Side-chain preferences of a minibinder against a bacterial cyclic nucleotide-binding domain

A tyrosine stood near one end of the binding site, on a helical face where nonpolar side chains and arginines led to a cluster of phenylalanines. The target was a bacterial cyclic nucleotide-binding domain-containing protein, and the binder a helical minibinder of 93 residues. All structures and outcomes described here were computed, and none was measured.

Target sequence: MIEKYYLFSLLDPEESALIEKRLFLKAYETGTMIFEEGEAADAFYIIQKGDVEIFRYIREKPRQTVMDLKAGDFFGEVGIIDSKGRFANAKAKTDVEVLVLLKSDFERILGEHELIRYKVYRSFITEMVTRLRRSDETFQKFFQDVLHRDQ

Starting binder sequence: MEDLKEIFAELLYSGIIFNAPNRRAAEELVENGGDKDVYREFLKAKLDFKKSIEKFFEDLMEEVPEDSEHKEELKSLHRQLRELIEKSEEELE

The two are predicted to dock like this:
């Protein structure tokens, strides 16, 4: 089940089961904050039902929506792995159900299972390098297109 | 300037953290007075993120046994990340 998400894609069924055993369901009512920018990251989330809004506060504009996440989306992992905390706010846009993996359980499993740790961290690094390359290639183009539209 | 930094962080966040480049956020950056200097600050922030990933990577490399099959994949990824960092440093010079 969880091997379809990038972070766990190298795990075999027995390794995946160790992670899956620690998942628990949590519900959020519409309008509830799941986490706030600047908080210590303490969990990963997999959306089972509903929509989650990711956003930041901007002074001139009270709120800027970064993106909407929906059932099947996985989030919250980067701030845990890089130890920099929550980079944005996550809010339930509808009633939401998520599967939760606590940071403490994640760290325990990776500490107890060296091969799981290598696979998970290799997957993380692979994805981050891929995203950084894509960002370098695509954002520069987007930004230049926007700058030149009024000309 | 602080408002531009927040829009800028949104671009970095959406494009890298959620793997969803956000054209609308790029449009808002320009609408709020973003230009080549603000774009340069975006590049600096991306370079800092690349370096933080490299630090994480180097720490992991120290833990992986030399004879592990994962070691060669990590060496290849490290080379790819160094290439991205070097290109960013050249662009900022």

That tyrosine, Y118, initially met binder residues V64, P65 and H70. The binder's third and fourth helices followed the target's helical face, with Y39 and F42 reaching the phenylalanine cluster. Each variant was made from, and compared with, the best design so far, called the incumbent.

The first variant carried A9N and H70Q, which I read as a probable gain in predicted affinity. In the first helix, A9 had grazed the target's R56 and F87, whereas asparagine found no stable partner. Q70 lay against Y118 as histidine had, and binder E73 gained a hydrogen bond to that tyrosine, a possible source of the benefit. Neither substitution could be credited alone, and both were carried forward.

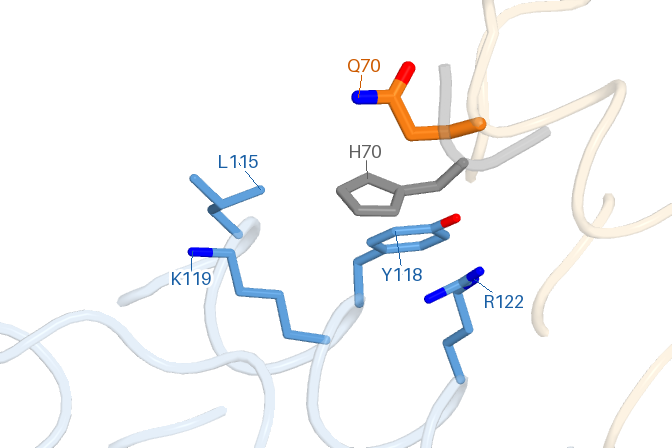
H70Q near target Y118 and R122, with the old side chain gray, the new one orange and target residues blue. Dashes in these pictures mark polar contacts in a single prediction; some don't hold up in repeat predictions, and the text doesn't count them.

Modelled engagement of the target by the R23V and Y39H variant persisted essentially unchanged. The pose shifted, and position 23, in the second helix, exchanged target F142 for R56 and F87. At position 39, in the third helix, the smaller histidine kept F143 but lost F139. Binder hydrogen bonds to S135 and Q140 also disappeared without evident cost, and the incumbent stayed.

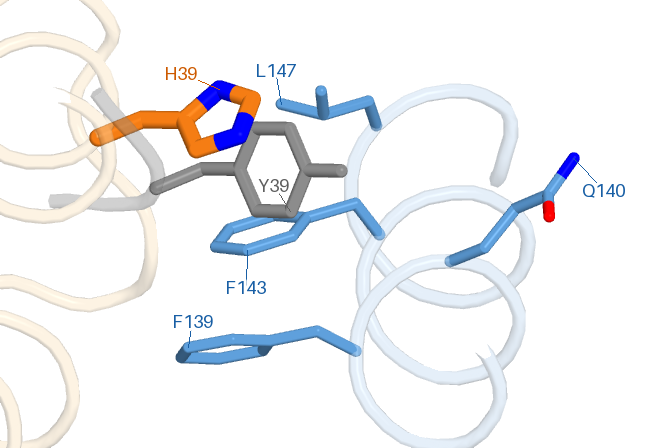
Y39H beside target F139 and F143.

F42M with L77E was expected to leave the complex about as strong as before. Flexible methionine preserved the contact with target F139 and also reached F143. In the fourth helix, glutamate rested against T126 as leucine had, suggesting that this position could accommodate a charge. Neither was kept.

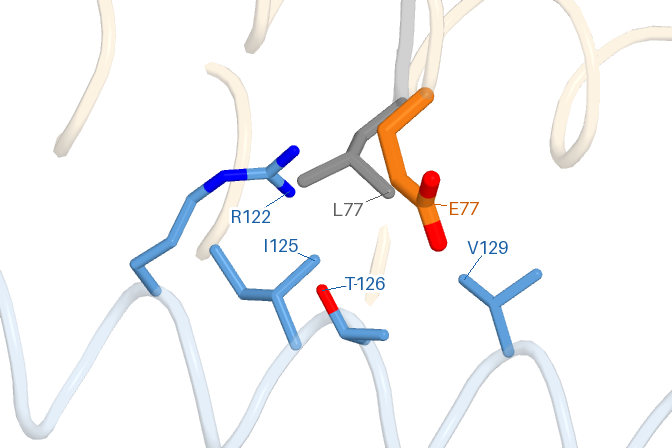
L77E among target R122, I125, T126 and V129.

Once A26M and F57T were in the sequence, predicted affinity was higher. Alanine had touched target F139 and F142, while methionine met only F139; threonine retained the phenylalanine's contact with I125. The pose shifted, bringing binder L77 against I125 and Q80 against V129. Less bulk at position 57 may have let the fourth helix settle closer, although the substitutions were not separated. This variant became the incumbent.

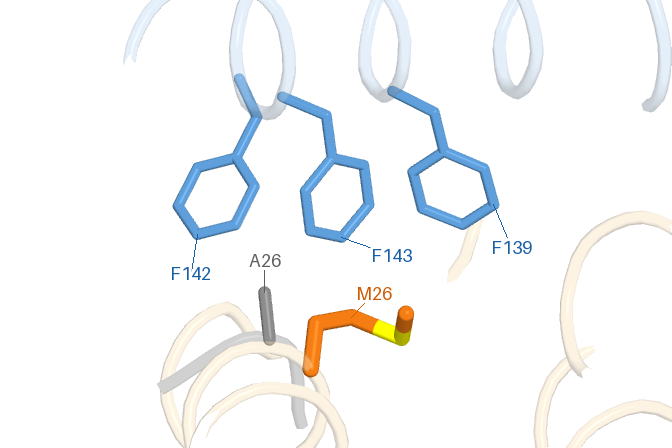
A26M beside target F139, F142 and F143.

Following Y39K and E73N, the target was predicted to be bound about as well as by the incumbent, which was retained. In a shifted pose, lysine lay against both F139 and F143, presumably through its hydrocarbon stem, where tyrosine had met only F143. Neutral N73 gave up the salt bridge to target R122 but still touched it and hydrogen-bonded to Y118.

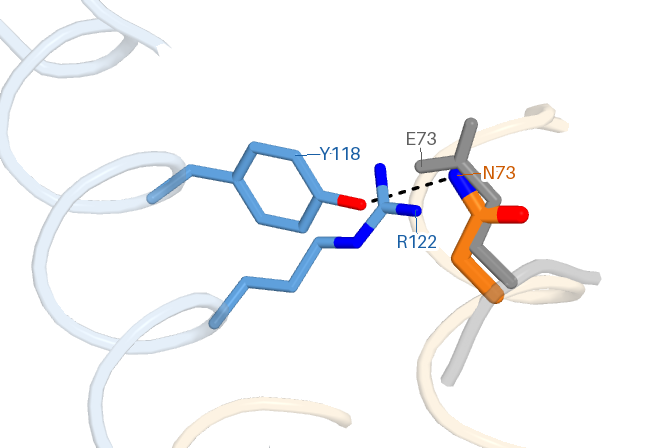
E73N beside target Y118 and R122.

My reading of G34A with I53V was that predicted affinity probably did not differ. Alanine gave a previously unengaged loop position a contact with target F143. Valine, one carbon shorter than isoleucine, kept M128 but no longer reached F124. The changes may have offset each other, and neither was adopted.

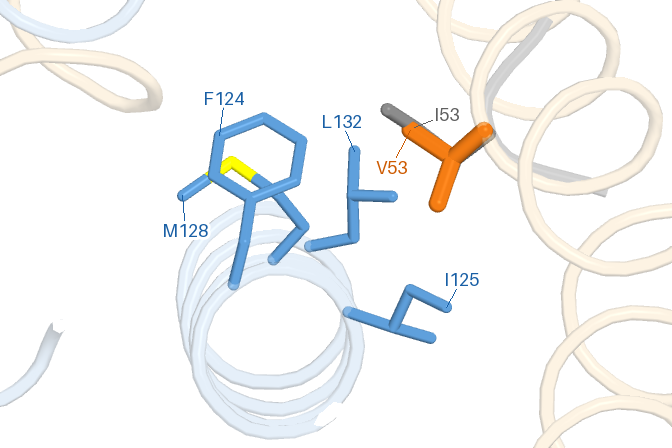
I53V among target F124, I125, M128 and L132.

Modelled engagement by the Y39K and L84K variant waned, and it was set aside. K39 again contacted F139 and F143. In the fourth helix, L84 had rested against target R133, and lysine replaced that packing with two positive charges in proximity. The pose shifted and binder L77 lost T126. Because Y39K had been tolerated in another pairing, L84K was the likelier cause.

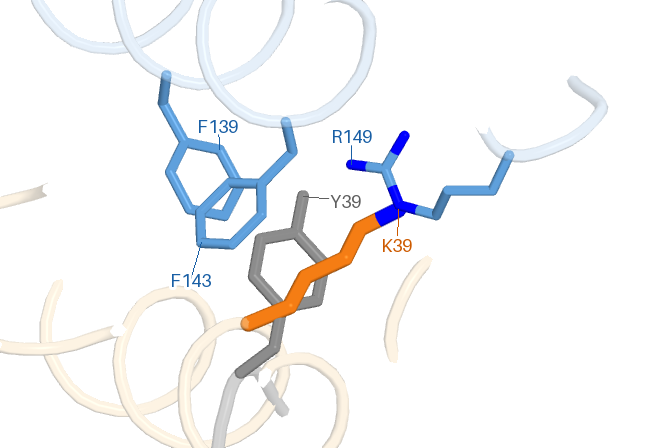
Y39K near target F139, F143 and R149.

D35S with L84K was expected to weaken the complex. Serine formed a hydrogen bond to target D150 from a loop position that had lacked a partner, and K84 this time formed a salt bridge with D136. Yet the pose moved, separating binder L77 from T126, Q80 from V129 and E10 from R56. Charge repulsion therefore could not explain both L84K variants; their shared loss of leucine packing on R133 was the more plausible reason. The incumbent stayed.

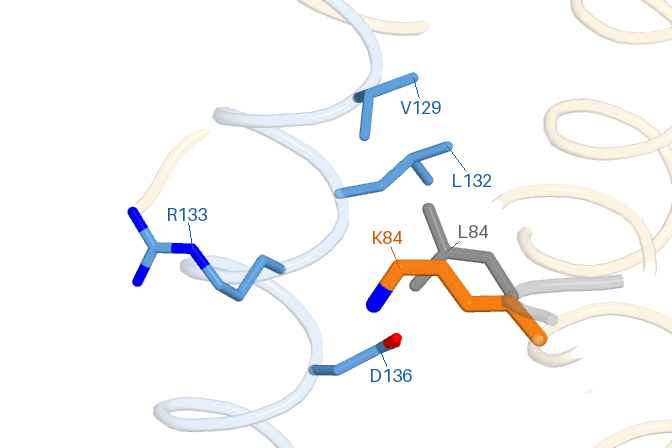
L84K among target V129, L132, R133 and D136.

With F42Y and E73D in the sequence, predicted affinity was much the same. Tyrosine preserved the aromatic contact with target F139. The shorter aspartate maintained the salt bridge with R122 but lost the hydrogen bond to Y118, which thus appeared dispensable. Neither was carried forward.

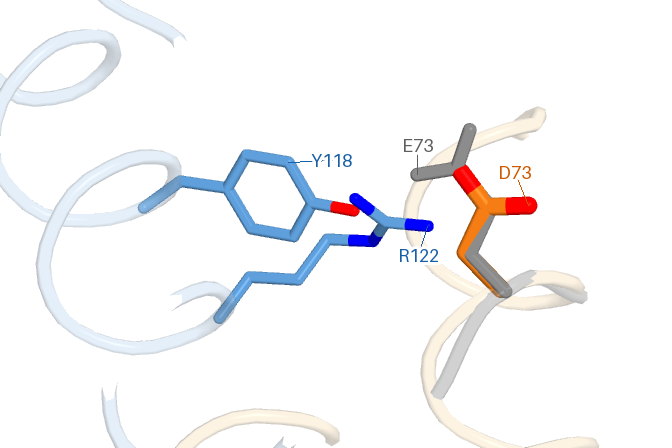
E73D beside target Y118 and R122.

After G15P and Q70H, computed binding matched that of the incumbent, which remained in place. Proline added a loop contact with target S135 where glycine had none. The restored histidine touched K119 as well as Y118 and hydrogen-bonded to R122, while binder E73 lost its bonds to Y118 and R122. This exchange gave no grounds for thinking glutamine essential at position 70.

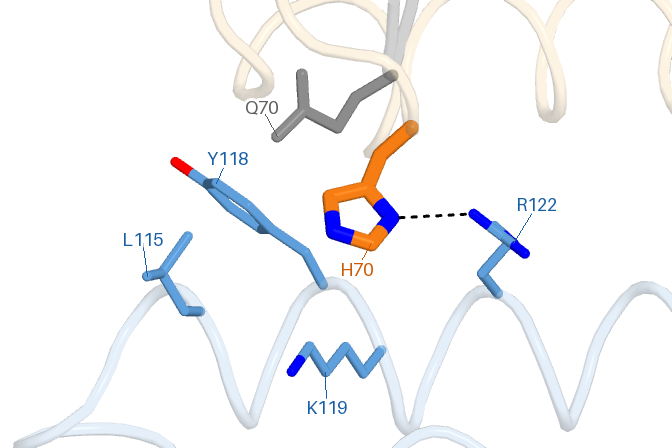
Q70H among target L115, Y118, K119 and R122.

I read L60F with L81Y as a probable loss in predicted affinity. F60, in the third helix, added target Y118 to the leucine's contact with Y121. Y81, in the fourth, extended from V129 to I125 and hydrogen-bonded to the backbone of both. However, the pose shifted, binder F56 left target I81 and F124, and the E10 salt bridge to R56 broke. One or both rings may have been too bulky for this closely fitted region, and both were discarded.

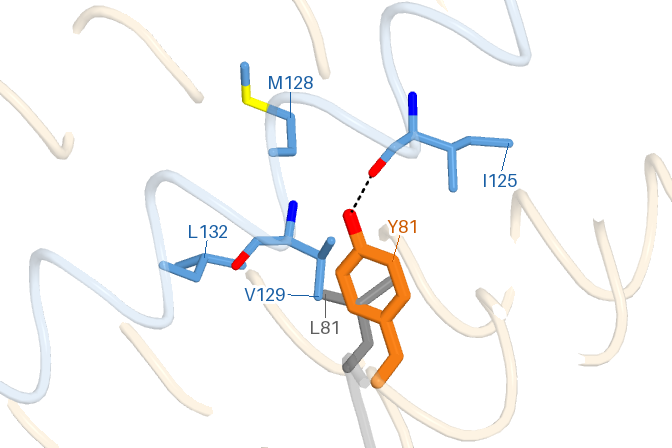
L81Y among target I125, M128, V129 and L132.

For the S14G and R24E variant, modelled engagement held steady. Neither original residue had a stable partner; glycine only brushed target V66 and F87, and glutamate remained unengaged. Binder E10 lost its salt bridge to R56 without apparent penalty, and the incumbent stood.

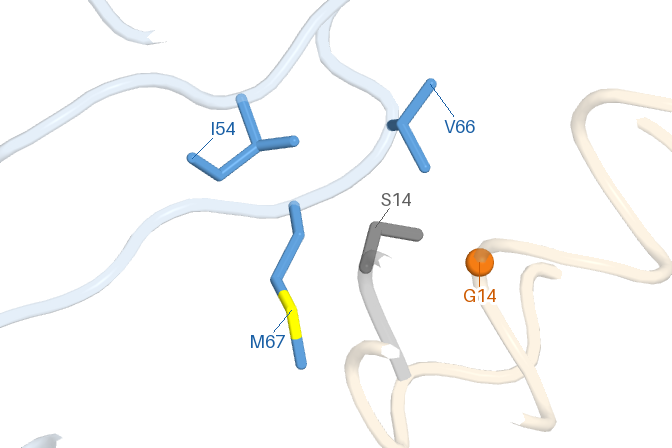
S14G near target I54, V66 and M67.

F18M with K36Y was expected to leave the strength of the complex unchanged. The loop residue F18 had lain against target R131, L132 and S135, while K36 had skimmed L147 and D150. In the shifted pose, neither replacement made a lasting contact. The contacts did not explain why this cost so little, and neither substitution was kept.

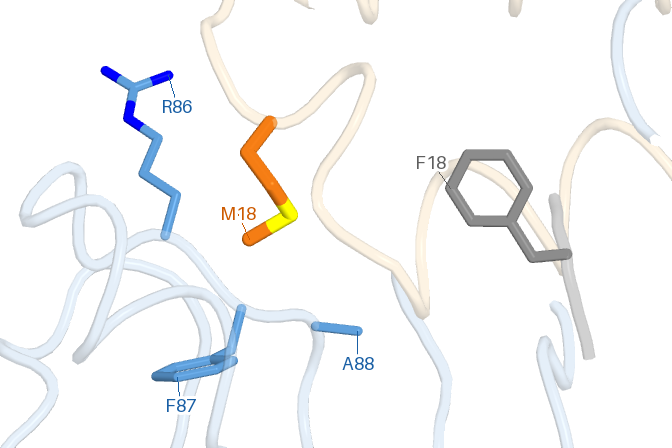
F18M near target R86, F87 and A88, with the old binder laid onto the new pose.

Once Y13H and Y39F were introduced, predicted affinity stayed level, as did the choice of incumbent. Histidine abandoned the tyrosine's contact with target F87. F39 moved from F143 to F142 and V146, while binder L43 took up F143. The phenylalanine cluster seemed to accept several arrangements of nonpolar partners.

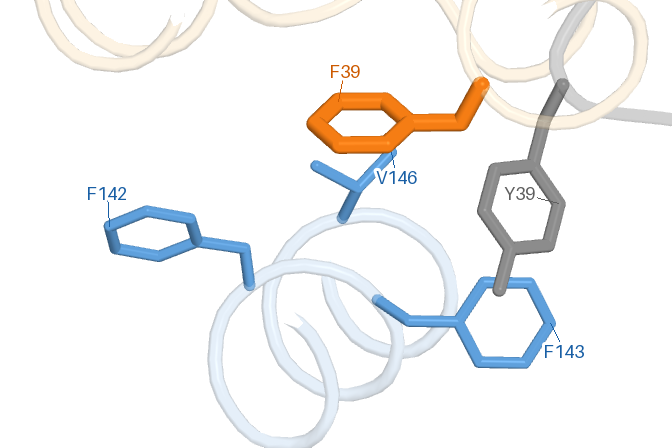
Y39F beside target F142, F143 and V146.

Following F18L and E28L, the target was predicted to be held about as well as by the incumbent. The pose shifted, with L18 meeting target M67 in place of R131, L132 and S135. L28 merely grazed Q64, where glutamate had no steady partner. The loop appeared to have no single required seat, and the variant was not adopted.

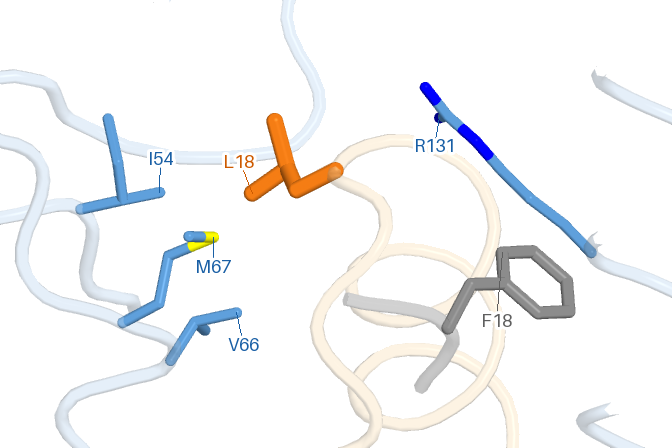
F18L near target I54, V66, M67 and R131, with the old binder laid onto the new pose.

E73L with E91R, on my reading, probably made no real difference to predicted affinity. Leucine still lay against target R122 but could form neither the salt bridge nor the hydrogen bond to Y118. Position 91 remained at the fringe of Q140 despite its reversed charge. Contact with R122, common to every residue tried at position 73, may have sufficed. The incumbent was retained.

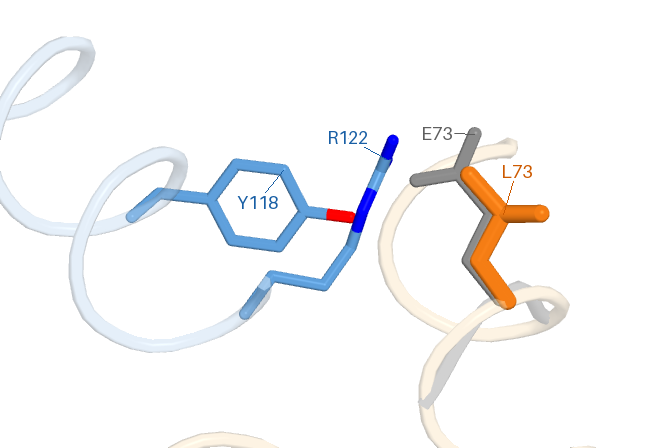
E73L beside target Y118 and R122.

Modelled engagement by the F18Y and Y39W variant was essentially unaltered. In another shifted pose, Y18 left the phenylalanine's helical partners for target I54 and A88. The broad tryptophan ring covered F139 and F142 in addition to F143, but the wider coverage brought no net advantage, and neither substitution was kept.

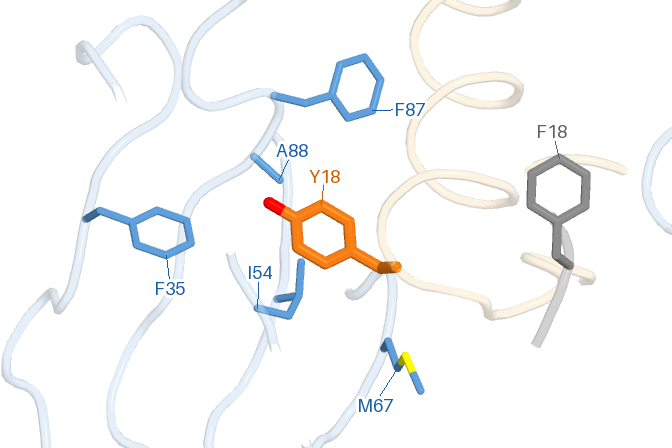
Y18 of the F18Y substitution near target I54, M67, F87 and A88, with the old binder laid onto the new pose.

The best design overall carried A9N, A26M, F57T and H70Q. It was predicted to bind far better than the starting design, with a confidently modelled interface.

Final binder sequence: MEDLKEIFNELLYSGIIFNAPNRRAMEELVENGGDKDVYREFLKAKLDFKKSIEKFTEDLMEEVPEDSEQKEELKSLHRQLRELIEKSEEELE

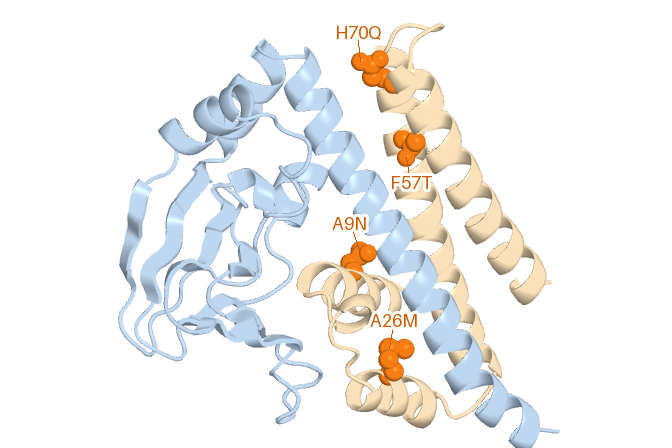
The final complex, with the target pale blue, the binder pale orange and side chains that differ from the start as orange spheres.

The predictions favored a closely fitted nonpolar core along the target's helical face. Binder F49, I53, F56 and L60 covered L132, M128, F124, I125 and Y121, while leucines at 77, 81 and 84 met T126, V129 and R133. At the edges, K46 and K50 paired with target D136 and E63 with R117, although these pairs were never varied. The favored combinations placed methionine at 26 against F139 with a small threonine at 57 against I125, and asparagine at 9 with glutamine at 70 against Y118.

Elsewhere the target appeared permissive. Its phenylalanine cluster accepted varied side chains offering a ring or hydrocarbon stem at binder positions 39 and 42, position 73 needed no charge, and position 18 tolerated several large, uncharged residues. The predictions argued against lysine at 84 and against enlarging the leucines at 60 and 81 together into aromatics, since new contacts did not appear to compensate for disturbing the fit of the two long helices.